# Substitutions in a minibinder against a VOC domain-containing protein

The target is a VOC domain-containing protein from Micromonosporaceae.

Target sequence: MLRKIDCVMVRVADLAAASEFYGRVFGLRPLWQDETSVGMGMPETDAEIVLHTLDLPAERSVYYLVDDVPGAVLTAEAAGCVVAEGPFDIAIGKCAVLRDPFGNTVGLLDMSKGPRTAGPS

Starting binder sequence: RRRRRRRRRALSAAARRRVREVRRRLRRLAARNPALSQYYDQFMELLEREGSARRQRLYVFGFMRHPPAGDDPELIREFAKFMNELIRILNQ

In silico complex, binder last:
């Protein structure tokens, strides 16, 4: 089911201050930013630390790439996970947030709306 | 749709003009890159059915995290800037 870690989303109160701190102290490289988020990279993985100010349910959430979020949610629910949020749409596909039976948050995303390199439709 | 009822006040004339201007700018950026045309259509549809500002901003997060490959980074950043501006106007 889980193919790789796509990102770890980390909620912060001050996006600019946290971005500066993570860059200076931990050596992360800012790759992109928008109004609410900064994607920060590391040299040995494509996974990102995403600092954000969004009102997400957890202060830190790991998001995993799956083939199909609706299918993964059904399988996970049958095995004892609880759906905290979703499935809902994002630009590249769908997203959901689960709680496992041990109290951990498990984020899921897919690319069901197509890859970044999709040609004209 | 019930989430749009939290914005019981209609947008001002000035806000409606700015929405039209931002939509026009997004359309012009999409015309410069065929891949952005798909995201323009998706985002406009999303704004129609998704009332949660948080979920609208998560769309933009997905766009920035996994942008169209081979595109000008400045064009990508500018497209996201206007998407976020539209979210901000529509959720005030």
């Amino acid at each position: 089911m889980l193919r790789k870690i796509d990102c770890v989303m980390v909620r912060v109160a001050d996006l600019a201050a946290a971005s500066e701190f993570y860059g200076r102290v931990f050596g992360l490289r800012p790759l992109w930013q928008d109004e609410t988020s900064v994607g920060m990279g590391m040299p040995e993985t494509d996974a990102e630390i995403v600092l954000h100010t969004l009102d997400l349910p957890a202060e830190r959430s790991v998001y995993y790439l799956v083939d199909d979020v609706p299918g993964a949610v059904l399988t996970a629910e049958a095995a004892g996970c609880v759906v905290a949020e979703g499935p809902f749409d994002i630009a590249i596909g769908k997203c959901a947030v689960l709680r496992d039976p041990f109290g951990n948050t498990v984020g899921l995303l897919d690319m069901s709306k197509g890859p970044r390199t999709a040609g004209p439709s | 749709r019930r989430r749009r009822r939290r914005r019981r006040r209609a947008l001002s004339a000035a806000a409606r003009r700015r929405v039209r201007e931002v939509r026009r700018r997004l359309r012009r950026l999409a015309a410069r890159n065929p891949a952005l045309s798909q995201y323009y259509d998706q985002f406009m549809e999303l704004l129609e059915r998704e009332g949660s500002a948080r979920r609208q901003r998560l769309y933009v997060f997905g766009f920035m995290r996994h942008p169209p490959a081979g595109d000008d980074p400045e064009l990508i950043r500018e497209f996201a800037k206007f998407m976020n501006e539209l979210i901000r106007i529509l959720n005030q």

All structures and effects on binding here are computed, not measured, and reflect how a structure prediction model rates the interface.

## Tyr59 to Val

Binder Tyr59, in helix 3, rests against target Ile90 and Ala91. How does valine compare with the starting design, our first reference?

The substitution is expected to reduce affinity sharply. The mutant has no reliable docked structure, perhaps because valine is too short to cover this nonpolar patch and favors helices poorly.

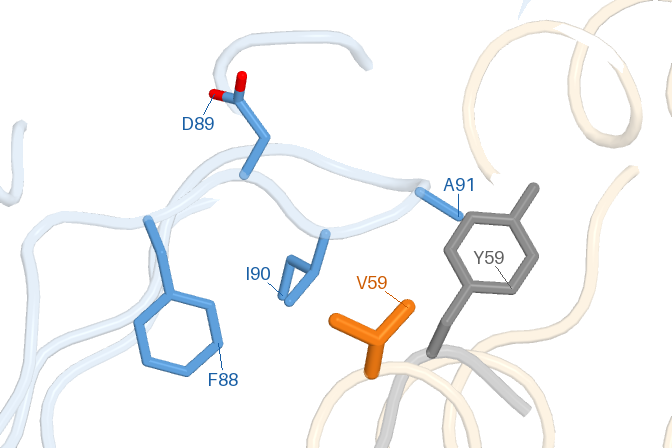
Tyr59 to Val near target Phe88, Asp89, Ile90 and Ala91, with the old side chain gray, the new one orange and target residues blue. Each close-up shows one of several predicted models, with close polar atoms joined by dashes; a bond that most other predictions lack is treated as absent in the text.

## Met64 to Arg and His66 to Tyr

Binder Met64 lies against target Trp32, while His66, in the loop after helix 3, hydrogen-bonds to target Asp6 and touches Ile92 and Met111. What follows from replacing both?

This mutant is superior by the score and becomes the reference. Arg64 stays against Trp32 and adds a hydrogen bond to the backbone of target Gln33. Tyr66 keeps the histidine's contacts and also packs against Asp6, though binder Phe61 loses target Cys7. Either substitution could supply the gain, since each preserves a role and extends it.

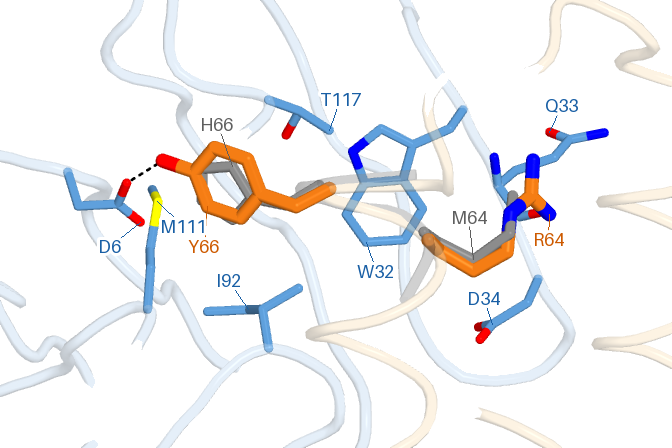
Met64 to Arg and His66 to Tyr, with target Asp6, Trp32, Gln33, Ile92 and Met111.

## Arg55 to Ser

In helix 3, binder Arg55 forms a salt bridge with target Glu85 and leans on both that residue and Phe88. Can serine stand in?

A large drop in affinity is predicted. Ser55 still touches Phe88 but loses Glu85, and binder Tyr39 parts from target Pro115. Short and uncharged, serine probably cannot replace arginine's pairing with the carboxylate.

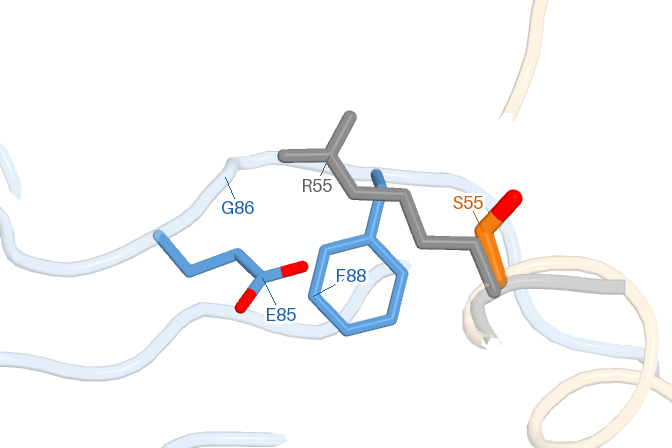
Arg55 to Ser, with target Glu85, Gly86 and Phe88.

## Arg49 to Gln and Phe61 to Trp

Binder Arg49, in helix 2, pairs with target Asp89 but lies near the like-charged Lys113. Binder Phe61 contacts target Met9, Trp32 and Val50. What do a neutral amide and a larger ring bring?

By the score the mutant is far inferior, and its placement is uncertain. Glutamine cannot form the salt bridge, and tryptophan may crowd the target's strands, but the two effects cannot be separated.

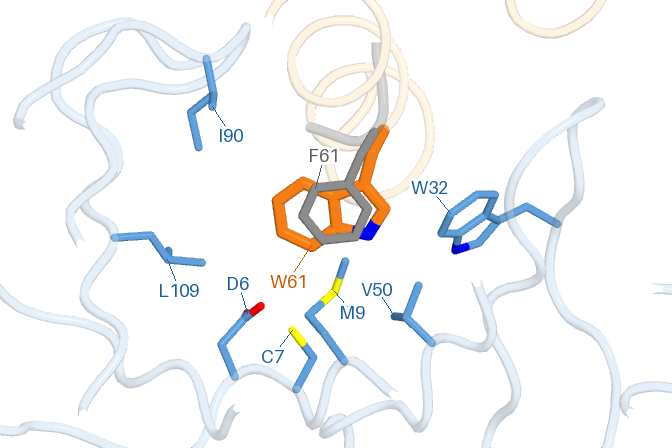
Phe61 to Trp, with target Cys7, Met9, Trp32 and Val50.

## Tyr59 to Phe and Arg65 to Tyr

Binder Tyr59 covers target Ile90 and Ala91. Binder Arg65 forms salt bridges with target Asp6 and Glu48, hydrogen-bonds to the backbones of Asp6 and Asp46, and packs against Trp32. How do these aromatic replacements fare?

Together they are expected to reduce affinity greatly, and no dependable complex emerges. Removing a positive charge from an acidic site is the more obvious suspect, although the hydroxyl of Tyr59 may matter too.

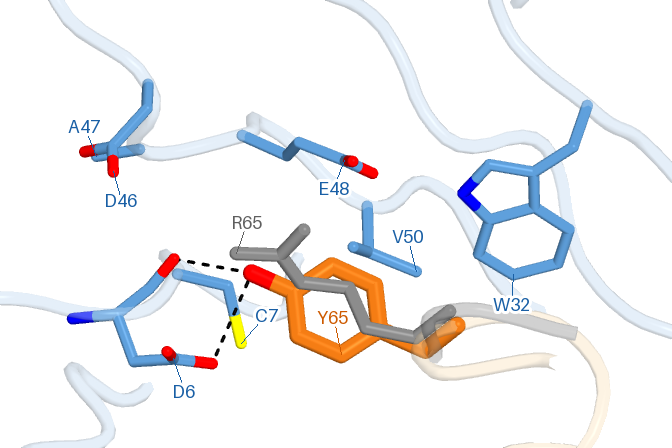
Arg65 to Tyr, with target Asp6, Trp32, Asp46 and Glu48.

## Arg54 to Tyr and Gly62 to Phe

Binder Arg54 makes a salt bridge with target Glu85 and touches Asp55 and Leu56. Gly62, also in helix 3, only grazes target Ala91 and Ile92. What happens with a ring at each position?

Predicted affinity is essentially unchanged, so the reference stays. Tyr54 hydrogen-bonds to Glu85 and keeps Leu56, while Phe62 reaches target Ile90, Ile92 and Leu109. Binder Arg55 stops packing against Glu85, and Tyr39 loses target Pro115. Gains and losses may cancel.

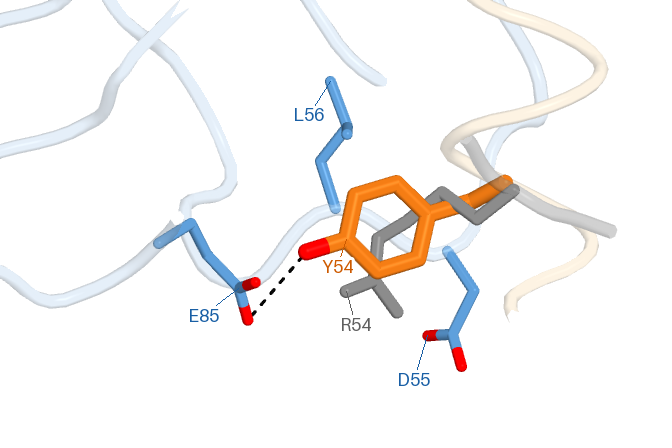
Arg54 to Tyr, with target Asp55, Leu56 and Glu85.

## Arg49 to Asp and Ala69 to Phe

Binder Arg49 pairs with target Asp89, and the binder's loop residue Ala69 just brushes target Thr117. What is the effect of reversing the charge and enlarging the loop side chain?

The mutant scores as markedly inferior, with no trustworthy binding geometry. Asp49 would face another carboxylate, so repulsion is plausible, but the bulk of Phe69 could also contribute.

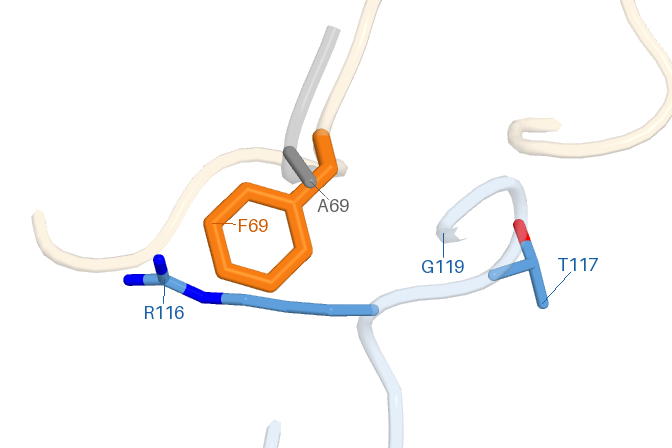
Ala69 to Phe, with target Arg116, Thr117 and Gly119.

## Arg49 to Leu and Arg54 to Ser

Binder Arg49 and Arg54 form salt bridges with target Asp89 and Glu85, respectively, and Arg54 also lies against Asp55 and Leu56. How does an uncharged pair compare?

Affinity is expected to fall steeply. Leu49 makes no lasting contact, and Ser54 only hydrogen-bonds to the backbone of Asp55. Binder Tyr39 and Arg55 also lose their packing against target Pro115 and Glu85. Giving up both charge pairs probably loosens this side of the interface.

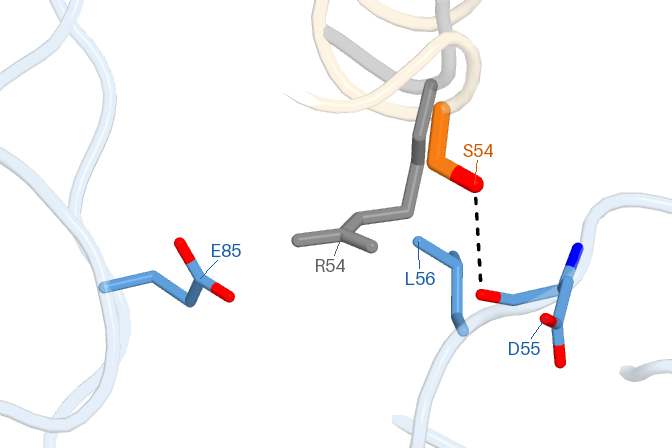
Arg54 to Ser, with target Asp55, Leu56 and Glu85.

## Leu46 to Asn

Binder Leu46, in helix 2, makes only glancing contact with target Asp89. Does a polar amide here change anything?

The mutant is far inferior by the score and cannot be placed with confidence. So faint a contact does not explain the result. Asparagine may disturb the binder's own packing in this sequence.

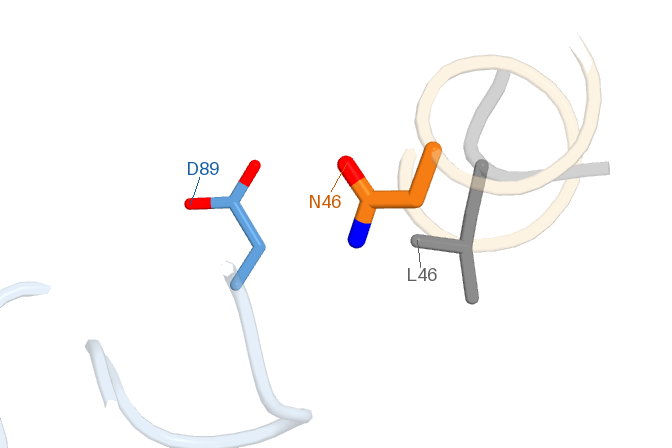
Leu46 to Asn, with target Asp89.

## Leu46 to Asn and Phe61 to Val

Binder Leu46 skims target Asp89, while Phe61 sits against target Met9, Trp32 and Val50. What if the asparagine comes with a smaller residue at 61?

The pair is expected to enhance affinity, and both substitutions enter the reference. Asn46 remains marginal, and Val61 touches only Trp32. Binder Gln38 gains target Arg116, while Arg65 gains Cys7 but loses its backbone bond to Asp46.

Since Asn46 alone fares badly, Val61 makes the difference in this background, perhaps by letting helix 3 settle differently. Valine is untested without Asn46.

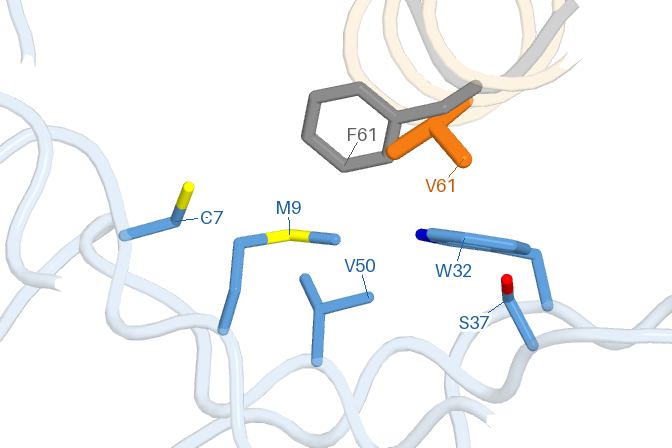
Phe61 to Val, with target Cys7, Met9, Trp32 and Val50.

## Leu58 to Tyr and Arg65 to Glu

Binder Leu58 nestles against target Leu54 and Phe88, and Arg65 bridges target Asp6 and Glu48. How does the interface respond to a ring at 58 and an acid at 65?

A severe reduction in affinity is predicted, without a convincing docked arrangement. Glu65 would put a negative charge between carboxylates, and Tyr58 may be too bulky for the leucine's site. Either could be responsible.

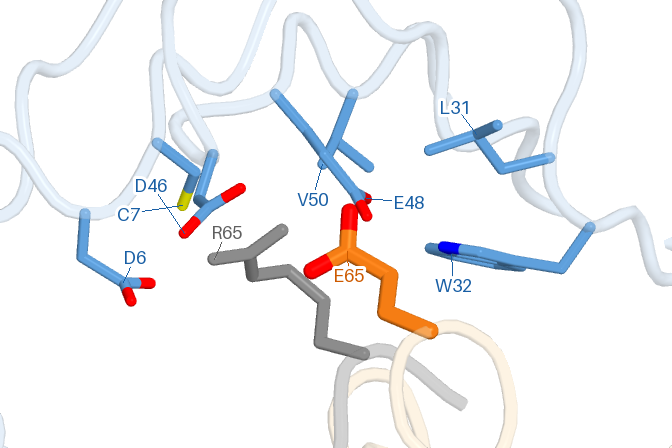
Arg65 to Glu, laid onto the earlier design's pose, with target Asp6, Trp32, Asp46 and Glu48.

## Arg49 to Tyr and Arg55 to Tyr

Binder Arg49 pairs with target Asp89, and Arg55 pairs with Glu85 while resting on Phe88. Can tyrosines do these jobs?

The mutant is inferior by the score. Tyr49 finds no stable partner, and Tyr55 packs against Glu85 and Phe88 without a salt bridge. Binder Gln38 and Leu58 lose target Arg116 and Leu54, respectively. Ring packing apparently does not make up for the missing charges.

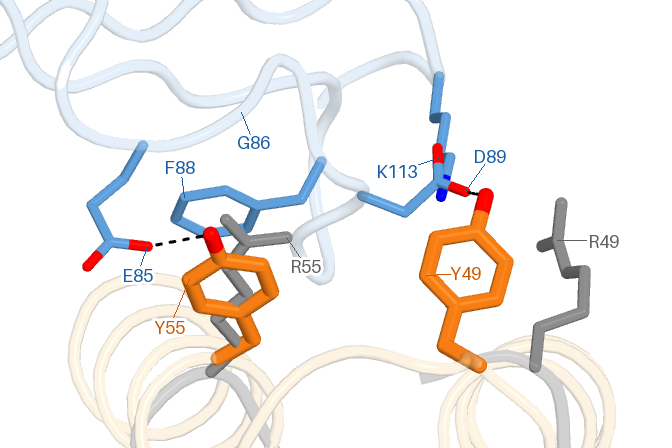
Arg49 to Tyr and Arg55 to Tyr, with target Glu85, Phe88, Asp89 and Lys113.

## Arg55 to His and Arg65 to Glu

Binder Arg55 engages target Glu85 and Phe88, while Arg65 engages Asp6, Cys7, Trp32 and Glu48. What results from histidine and glutamate at these positions?

They are expected to reduce affinity drastically, and the modelled complex is unreliable. Histidine is shorter than arginine and mostly neutral, and glutamate probably repels the nearby acids. Their separate shares are unknown.

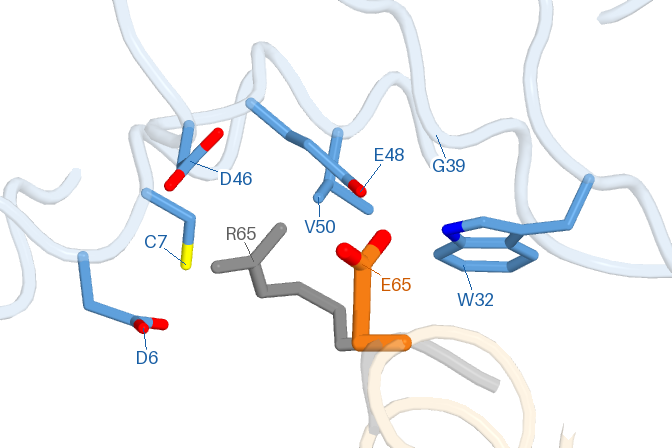
Arg65 to Glu, laid onto the earlier design's pose, with target Asp6, Cys7, Trp32 and Glu48.

## Asn46 to Tyr and Arg54 to His

Binder Asn46 hardly reaches target Asp89, while Arg54 touches target Leu56 and pairs with Glu85. How do two polar rings compare?

The score puts this mutant about level with the reference, which is kept. Tyr46 packs against Asp89 and hydrogen-bonds to its backbone, and His54 keeps Leu56 and hydrogen-bonds to Glu85. Binder Gln38, Tyr39 and Arg57 lose target Arg116, Ala91 and Thr36, respectively. As with Tyr54, a hydrogen bond may partly replace the salt bridge.

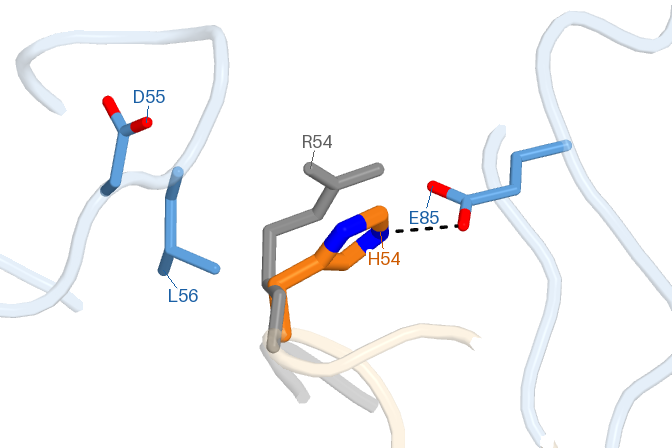
Arg54 to His, with target Asp55, Leu56 and Glu85.

## Tyr66 to Met

Binder Tyr66 hydrogen-bonds to target Asp6 and lies against Ile92 and Met111. What does a flexible, nonpolar side chain do here?

Predicted affinity is much lower, and no clear binding mode is found. Histidine and tyrosine both offer a ring and a hydrogen-bond donor, so methionine's lack of these is a likely cause.

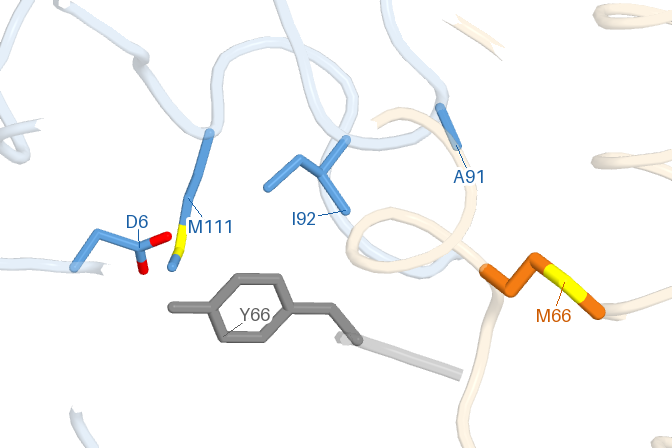
Tyr66 to Met, laid onto the earlier design's pose, with target Asp6, Ile92 and Met111.

## Gly62 to Phe

Binder Gly62 has no side chain and scarcely meets target Ala91 and Ile92. What does phenylalanine do on its own in the current reference?

It is expected to enhance affinity and is carried forward. Phe62 packs against target Cys7, Met9, Ile90, Ile92 and Leu109, apparently filling a hydrophobic hollow. Binder Arg65 regains the backbone of target Asp46 but leaves Cys7, and Gln38 loses target Arg116.

The same substitution gives no net gain in the earlier mutant with Tyr54 and Phe61. Tyr54 may mask a benefit there, or Val61 may make room here.

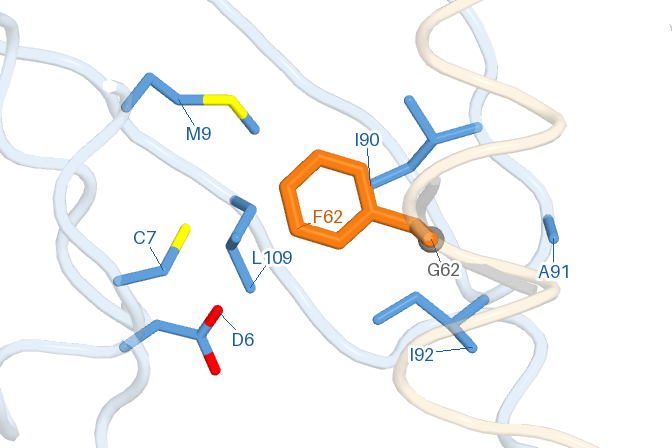
Gly62 to Phe, with target Cys7, Met9, Ile90, Ile92 and Leu109.

## The final design

The best design combines Leu46 to Asn, Phe61 to Val, Gly62 to Phe, Met64 to Arg and His66 to Tyr. It is far superior to the start by the score, and its interface is predicted with confidence.

Final binder sequence: RRRRRRRRRALSAAARRRVREVRRRLRRLAARNPALSQYYDQFMENLEREGSARRQRLYVVFFRRYPPAGDDPELIREFAKFMNELIRILNQ

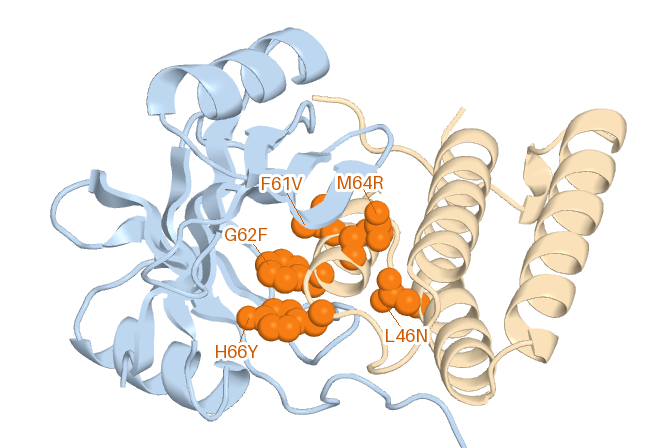
The final complex, with the target pale blue, the binder pale orange and side chains that differ from the start as orange spheres.

## What this target wants from a binder

The predictions favor a hydrophobic center flanked by positive charges, carried mainly by binder helix 3. Phe62 fills the nonpolar site around target Met9, Ile90 and Leu109, alongside a small Val61. Leu58 and Tyr59 cover neighboring patches. Arg64 reaches target Trp32 and Gln33, and position 66 suits a ring that can hydrogen-bond to target Asp6.

Arginine is favored at binder 55, facing target Glu85, and probably at 49 and 65, facing Asp89 and the Asp6 and Glu48 pair, though those two are only replaced in double mutants. Position 54 seems to tolerate polar rings. Binder Arg57 and Arg88 pair with target Glu35 but are untested.

The predictions argue against acids facing these carboxylates, serine at 55, valine at 59 and methionine at 66. They also caution against judging a substitution outside its context, as binder Asn46 and Phe62 each fare differently with different partners.